# Mutating a minibinder against a carboxymuconolactone decarboxylase-like protein

The target is a carboxymuconolactone decarboxylase-like domain-containing protein from Actinomycetota.

Target sequence: MTPENETVPDRPGDADQHAPDARRRRGLEKMSEVYGWEMSDGPGIHFAHTADQLFAEVWTREGLSVRDRRLLLLGALAAGGQVDVAEIQAGAALGNGELTPEQLEEIALFLCYYVGWPLGTKMNMMFGQVIKNHRKSQR

Starting binder: GFSQKALDLVVEFIREQFKGMTEDRVARLKRIFVREFGDEPDENGDDEDTLRAKFNRFLDIILV

The two are predicted to dock like this:
């Protein structure tokens, strides 16, 4: 006899492995790793695709490390002029120990030659501020 | 721009969504939120439902 407030699942465990709740948890856990904070659930279809597909199924693939994917993402964001979003990525990279301040400086120089000097300089100025704040937080 | 009450609510939303953040990370997200949404005209101004809707769009922008 099962307790009144609990039921024993009568379905095979395969459905539980791929259930929407398990996929969402996997996505939120990966987001937490990538950003260096504990991620709560969020609403809406864009968030659902981000959590359930992008993070649960793409960021989780073993063929590239989180650091490798971060580097690609920094390049893509720079090319698109998304300096504010790139700032969040740079902060996570430093906070997680994926990249050093010196490596961010190398990235900014490299990007100047591929995204153009105005965008590359904006990235460099943003990295400079992120590095400064990171060093303060370590004191 | 946003009133101080609105900014305090945004900080509360940030801390609810992203547990364990340092103060400088919270400040970074708040600054980006203000830059992204501080010039949007809005009949309801800074009420909580309007701020929550903006915050949900903010999540869609930054979580890549």
């Amino acid at each position: 006899m099962t307790p009144e407030n609990e039921t024993v699942p009568d379905r095979p465990g395969d459905a539980d492995q791929h259930a929407p709740d398990a996929r969402r948890r996997r996505g939120l856990e990966k987001m937490s790793e990538v950003y260096g904070w504990e991620m709560s659930d969020g609403p809406g279809i864009h968030f659902a695709h981000t959590a359930d597909q992008l993070f649960a199924e793409v960021w989780t693939r073993e063929g590239l490390s989180v650091r490798d994917r971060r580097l690609l993402l920094l390049g893509a964001l720079a090319a698109g002029g998304q300096v504010d979003v790139a700032e969040i990525q740079a902060g996570a990279a430093l906070g997680n120990g994926e990249l050093t301040p010196e490596q961010l400086e190398e990235i900014a120089l490299f990007l100047c030659y591929y995204v153009g000097w105005p965008l590359g300089t904006k990235m460099n100025m943003m990295f400079g501020q992120v590095i400064k704040n990171h060093r303060k937080s370590q004191r | 721009g946003f009133s101080q009450k609105a900014l305090d609510l945004v900080v509360e939303f940030i801390r609810e969504q992203f547990k364990g953040m340092t103060e400088d990370r919270v400040a970074r997200l708040k600054r980006i939120f203000v830059r992204e949404f501080g010039d949007e005209p809005d009949e309801n101004g800074d009420d909580e439902d309007t701020l929550r809707a903006k915050f949900n769009r903010f999540l869609d922008i930054i979580l890549v």

All structures and binding outcomes here are computational predictions, and none has been measured.

## Trial 1: L9→I and F18→M

Binder L9, in helix 1, has no consistent target contact, while F18, in the following loop, rests against target W37 and M39. The binder bearing L9→I and F18→M is predicted to stick better than the starting design, so both mutations carry forward.

M18 keeps both partners and I9 still has none. Binder Q17 picks up target M39, and binder L63 loses target M31. Flexible methionine may fit this patch better than a rigid ring, though neither mutation is tested alone.

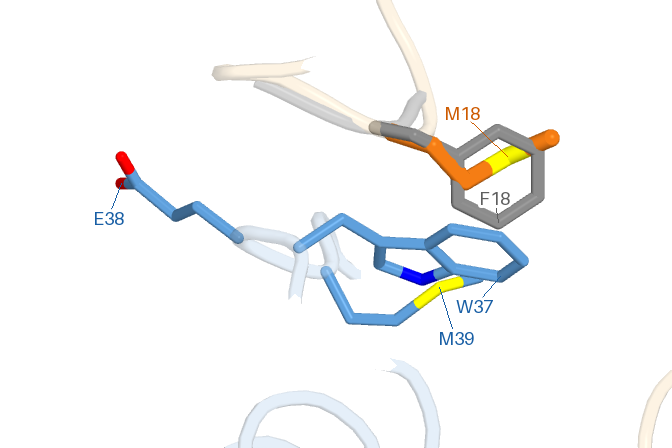
F18→M beside target W37, E38 and M39, with the old side chain gray, the new one orange and target residues blue. In every panel, a dashed line is a polar contact in that particular model; some don't hold up in repeat predictions, and the text doesn't count them.

## Trial 2: R35→N

Binder R35, in helix 2, lies against target D84 and forms a salt bridge with it. In the model, R35→N renders the binder about as sticky as the running best, and it is not kept. N35 hydrogen bonds to D84, so a neutral polar contact can apparently stand in for the charge pair.

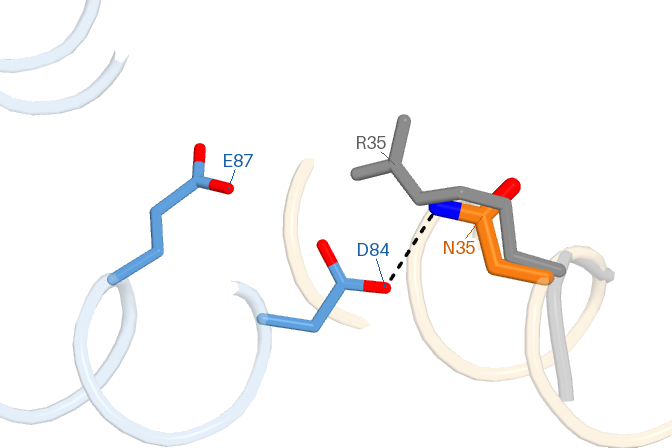
R35→N with target D84 and E87.

## Trial 3: I62→W

Binder I62, in helix 3, touches target I88 and hydrogen bonds through its backbone to target Y35. I62→W yields a binder expected to grip far less firmly than the running best. No reliable bound arrangement emerges, possibly because the bulky indole cannot fit where isoleucine sits.

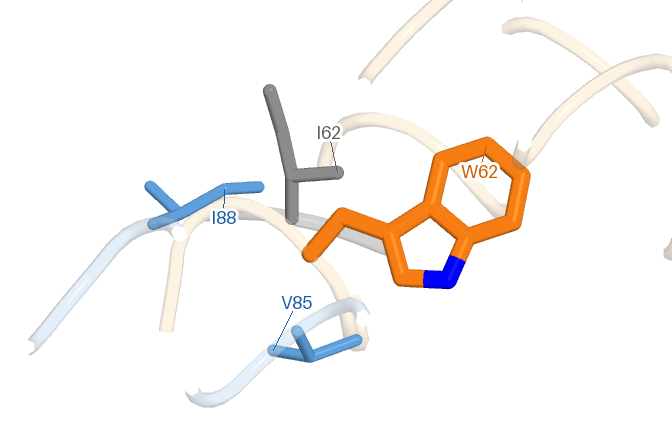
I62→W with target V85 and I88.

## Trial 4: R35→Y

This time binder R35, the salt-bridge partner of target D84, becomes tyrosine. The prediction classes R35→Y as strongly affinity-reducing. Y35 makes no lasting target contact, and binder V64 loses its backbone hydrogen bond to target W59. The missing charge is unlikely to be the whole reason, since asparagine is tolerated.

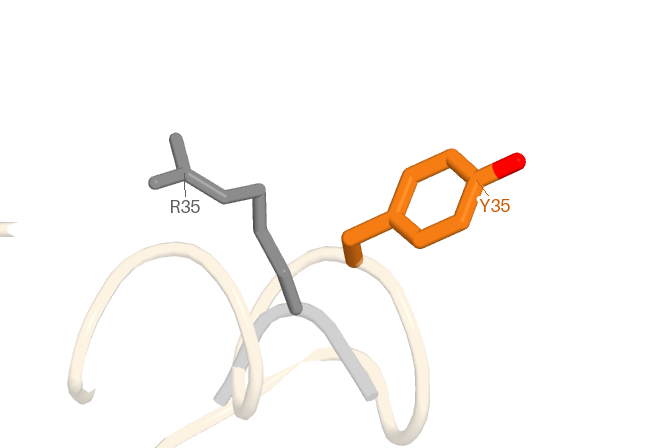
R35→Y with the old binder laid onto the new pose and no target residue near enough to draw.

## Trial 5: M21→E

Binder M21, in the loop before helix 2, leans on target W37. The M21→E variant is predicted to be less able to bind than the running best. E21 still touches W37, while binder Q17 loses target M39 and binder L63 regains target M31. A carboxylate, which prefers water, is probably a poor neighbor for that aromatic ring.

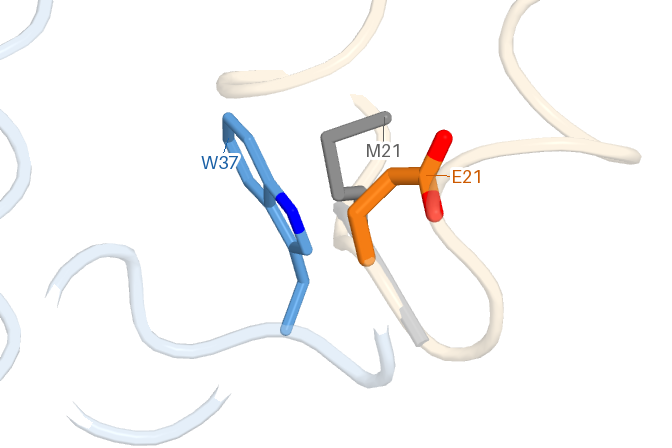
M21→E beside target W37.

## Trial 6: R31→E

In the running best, R31 of helix 2 forms a salt bridge with target E87. The binder bearing R31→E is predicted to stick far worse. It cannot be placed on the target with confidence. The likely cause is that reversing the charge turns attraction to E87 into repulsion.

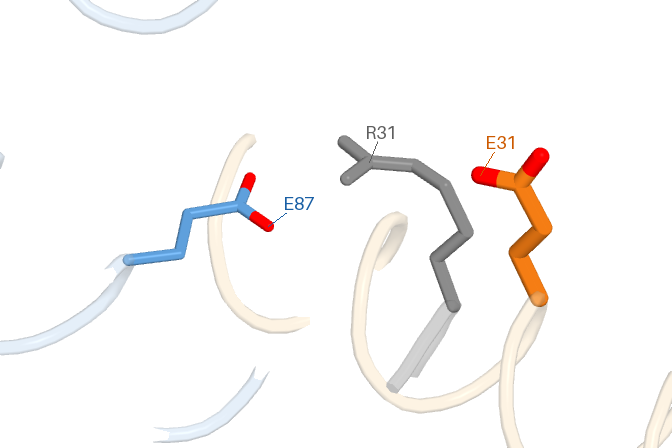
R31→E beside target E87.

## Trial 7: L29→P

Binder L29 reaches from helix 2 to both W37 and I88 of the target. In the model, L29→P renders the binder far less sticky than the running best, with no dependable pose. Proline lacks the backbone NH that a helix needs, so it probably distorts helix 2 as well as removing a hydrophobic contact.

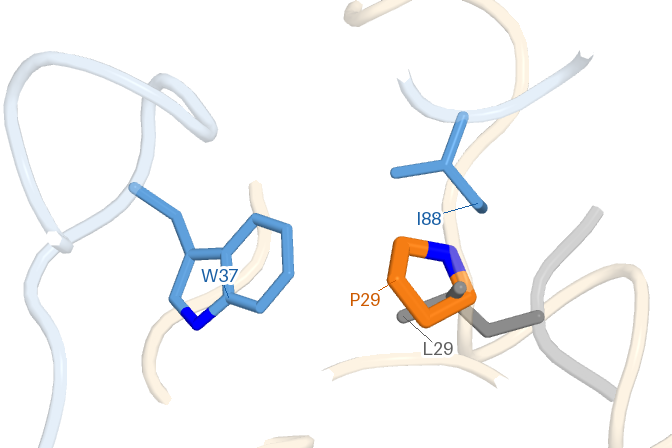
L29→P with target W37 and I88.

## Trial 8: M18→A

Binder loop residue M18 covers target W37 and M39. M18→A yields a binder expected to grip less firmly than the running best. A18 keeps only W37, and binder L29 loses its own contact with that ring, although binder L63 regains target M31. Alanine seems too short to fill this hydrophobic patch.

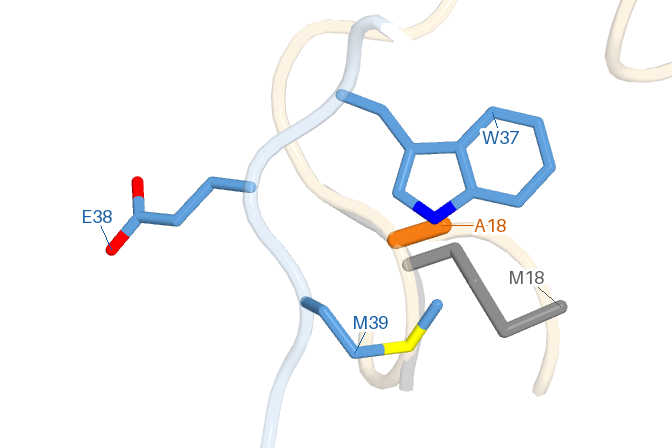
M18→A with target W37, E38 and M39.

## Trial 9: L29→S and V64→Y

Binder L29 touches target W37 and I88. The binder's C-terminal V64 nestles against target L73 and V85, with backbone hydrogen bonds to target Y35 and W59. Together, L29→S and V64→Y are computed to be strongly affinity-reducing.

The modelled complex is too uncertain to read contacts from. Serine may give up hydrophobic packing and tyrosine may overfill the valine's pocket, but their effects cannot be separated.

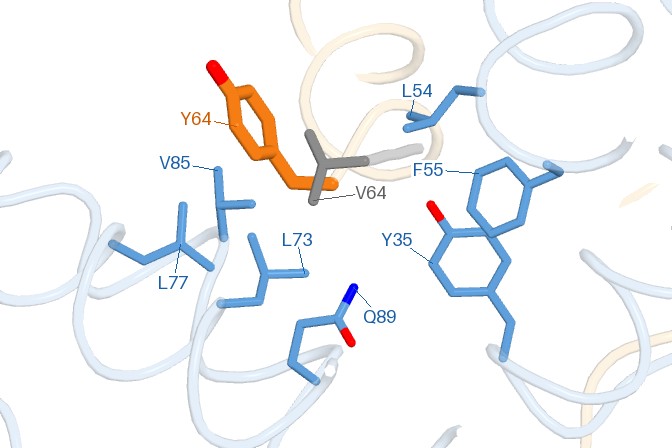
V64→Y among target Y35, L54, F55, L73, L77, V85 and Q89.

## Trial 10: D24→H and R35→Y

In binder helix 2, D24 only grazes target N133 and S137, while R35 pairs with target D84. The variant with D24→H and R35→Y is predicted to be about as able to bind as the running best, and neither mutation is kept.

H24 settles against N133, and Y35 just brushes D84. Since R35→Y alone fares so poorly, histidine appears to compensate, perhaps through its closer contact with N133.

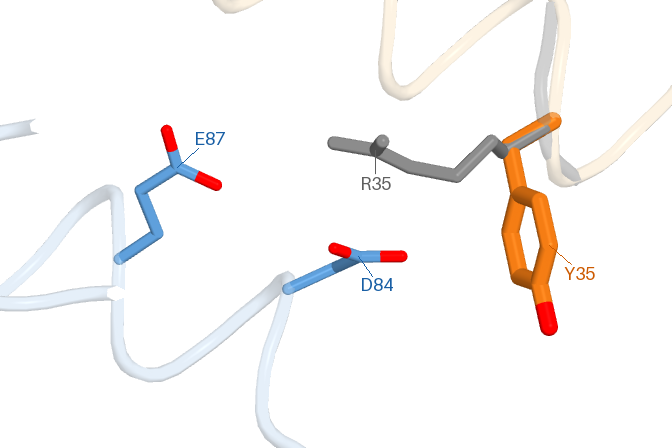
R35→Y with target D84 and E87.

## Trial 11: L63→Q

Binder L63, just past helix 3, sits among target Y35, M39 and F47. The binder bearing L63→Q is predicted to stick far worse than the running best, and no trustworthy pose is found. A polar amide is presumably ill suited to this pocket of aromatic rings and methionine.

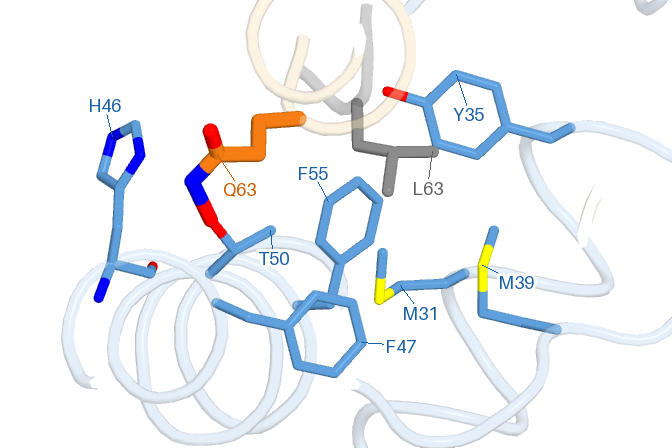
L63→Q among target M31, Y35, M39, H46, F47, T50 and F55.

## Trial 12: R25→Q

Binder R25, in helix 2, lies against target W37 and hydrogen bonds to the backbone of target Y35 and G36. In the model, R25→Q renders the binder far less sticky than the running best.

Q25 keeps G36 and W37 but loses Y35, and the binder shifts. Its F13 now meets target D41, G42 and P43, while its Q17 loses contact with target M39 and hydrogen bonds to the backbone of S40 and D41 are broken. Arginine's reach and multiple donors probably help hold the binder in register.

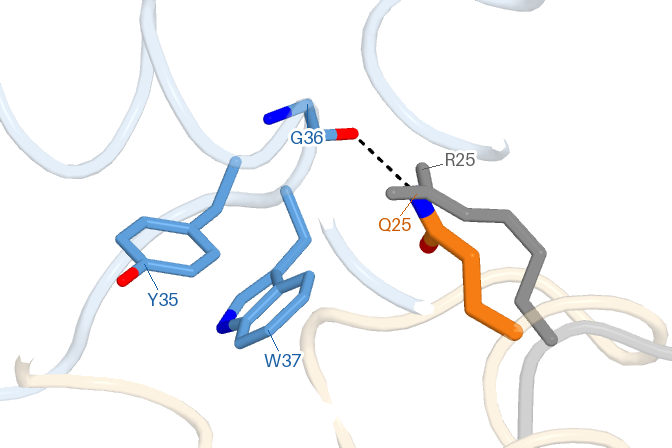
R25→Q with target Y35, G36 and W37.

## Trial 13: L63→D

Binder L63, which touches target Y35, M39 and F47, now becomes aspartate. L63→D yields a binder expected to grip less firmly than the running best. D63 loses those partners and touches only target M31, again suggesting that the pocket prefers a nonpolar side chain. The contacts don't explain why aspartate costs less than glutamine.

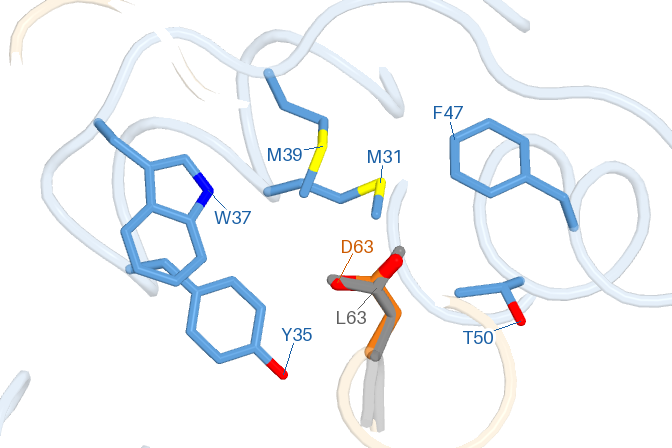
L63→D among target M31, Y35, W37, M39, F47 and T50.

## Trial 14: D60→N

Binder D60, in helix 3, rests against target H46. The prediction classes D60→N as roughly affinity-neutral, so the running best stands. N60 keeps H46, and binder D24 gains contact with target N133. With a similar shape and no charge, asparagine suggests that the carboxylate matters little here.

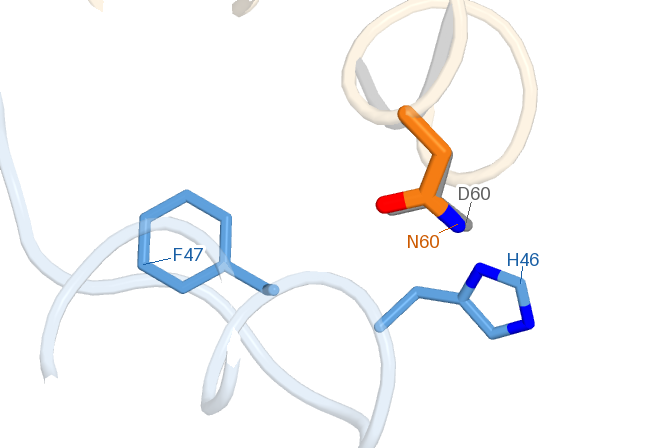
D60→N with target H46 and F47.

## Trial 15: N56→Y

Binder N56, also in helix 3, touches target P43. The N56→Y variant is predicted to be about as able to bind as the running best and is set aside. Y56 meets the same proline, and its larger ring finds no additional partner, which may be why little changes.

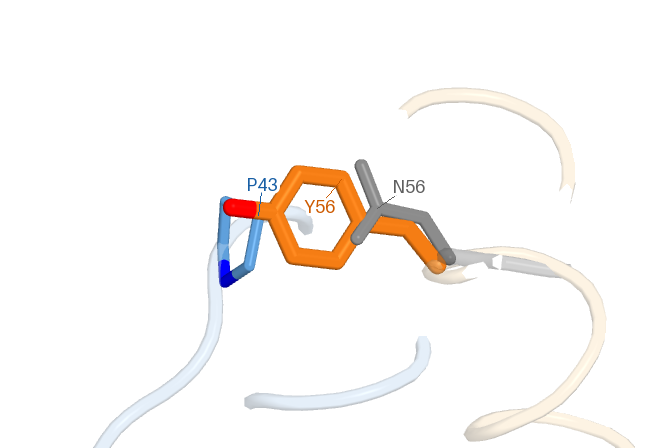
N56→Y beside target P43.

## Trial 16: R28→V

Binder R28, in helix 2, lies against target E87 and forms a salt bridge with it. The binder bearing R28→V is predicted to stick better than the running best, and the mutation carries forward.

V28 still touches E87 without the charge pair, and binder L63 regains target M31. Binder R31 already pairs with E87, so a second arginine may add little, while compact valine has less mobility to lose on binding.

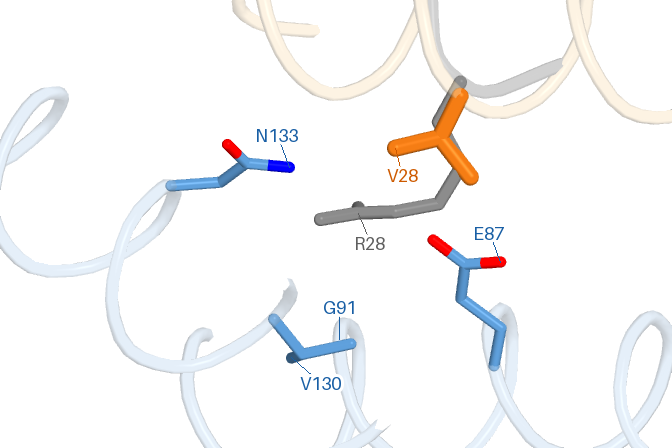
R28→V with target E87, G91, V130 and N133.

## Trial 17: M21→A

Binder M21, the loop residue leaning on target W37, is trimmed to alanine. In the model, M21→A renders the binder stickier, making this the new running best.

A21 still touches W37. Binder R25 trades its hydrogen bond to the backbone of target G36 for one to the backbone of I88, and gains contact with target A92. Binder Q17 settles against target S40, while both Q17 and M18 lose target M39. A small, uncharged side chain may let its neighbors seat better, without the penalty suspected for glutamate.

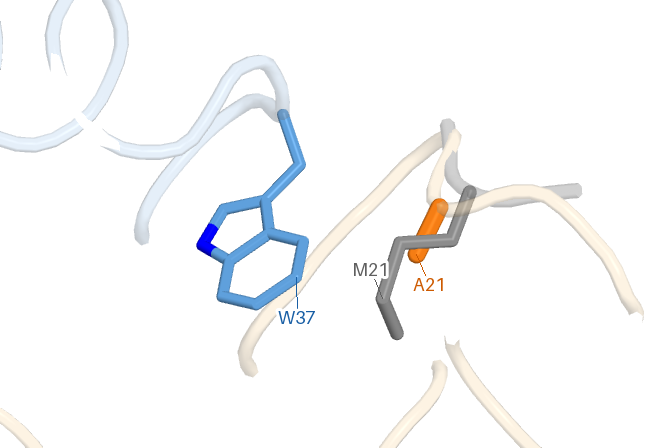
M21→A beside target W37.

## Trial 18: Q17→W and R31→H

Binder Q17, in helix 1, touches target S40, pairs with it backbone to backbone, and hydrogen bonds through its side chain to the backbone of S40 and D41. Binder R31 forms the salt bridge with target E87. Q17→W with R31→H yields a binder expected to grip far less firmly than the running best.

W17 keeps the backbone pairing and spreads over target S40 through P43, but the side-chain hydrogen bonds vanish, and H31 has no stable target contact. Either loss could be responsible.

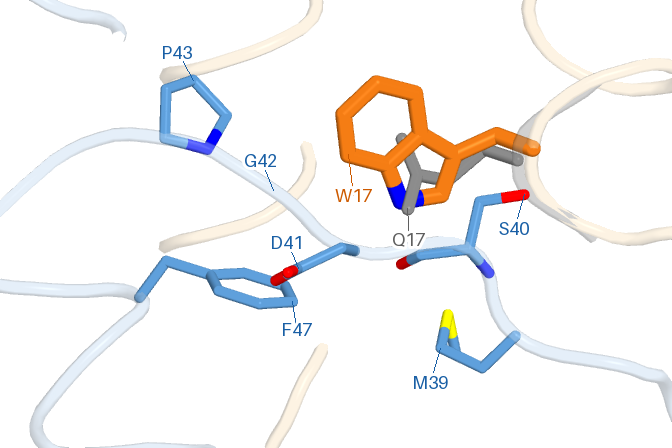
Q17→W with target M39, S40, D41, G42, P43 and F47.

## What this target wants from a binder

The best design overall is the one from trial 17, carrying L9→I, F18→M, M21→A and R28→V. It is predicted to bind far better than the start, and its interface is modelled with confidence.

Final binder: GFSQKALDIVVEFIREQMKGATEDRVAVLKRIFVREFGDEPDENGDDEDTLRAKFNRFLDIILV

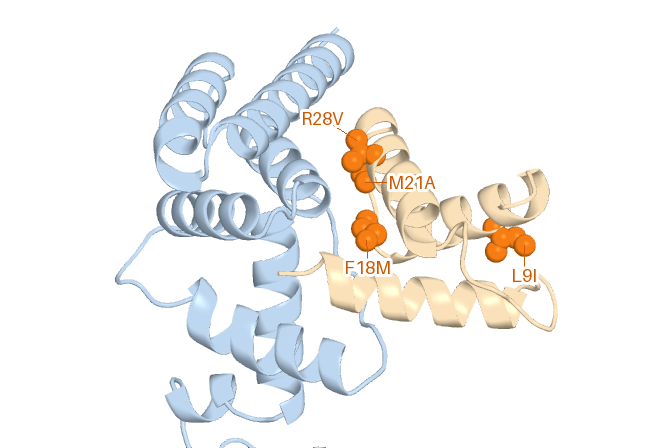
The final complex, with the target pale blue, the binder pale orange and side chains that differ from the start as orange spheres.

The predictions favor medium-sized hydrophobic side chains at the heart of the interface: binder M18 and L29 on target W37, L29 and I62 on target I88, L63 among target M31, Y35, M39 and F47, and V64 against target L73 and V85. Around them, they favor binder R25 bonding to the target backbone and R31 pairing with target E87. Binder Q17 on the backbone of target S40 and D41 also looks useful, though it is never tested alone. Small nonpolar residues do well at binder positions 21 and 28, while 35 and 60 tolerate asparagine and 56 tolerates tyrosine.

On the binder, the predictions disfavor glutamate at 21 or 31, polar residues at 63, proline at 29, shortening 18 to alanine or 25 to glutamine, tryptophan at 62, and tyrosine at 35 as a lone mutation.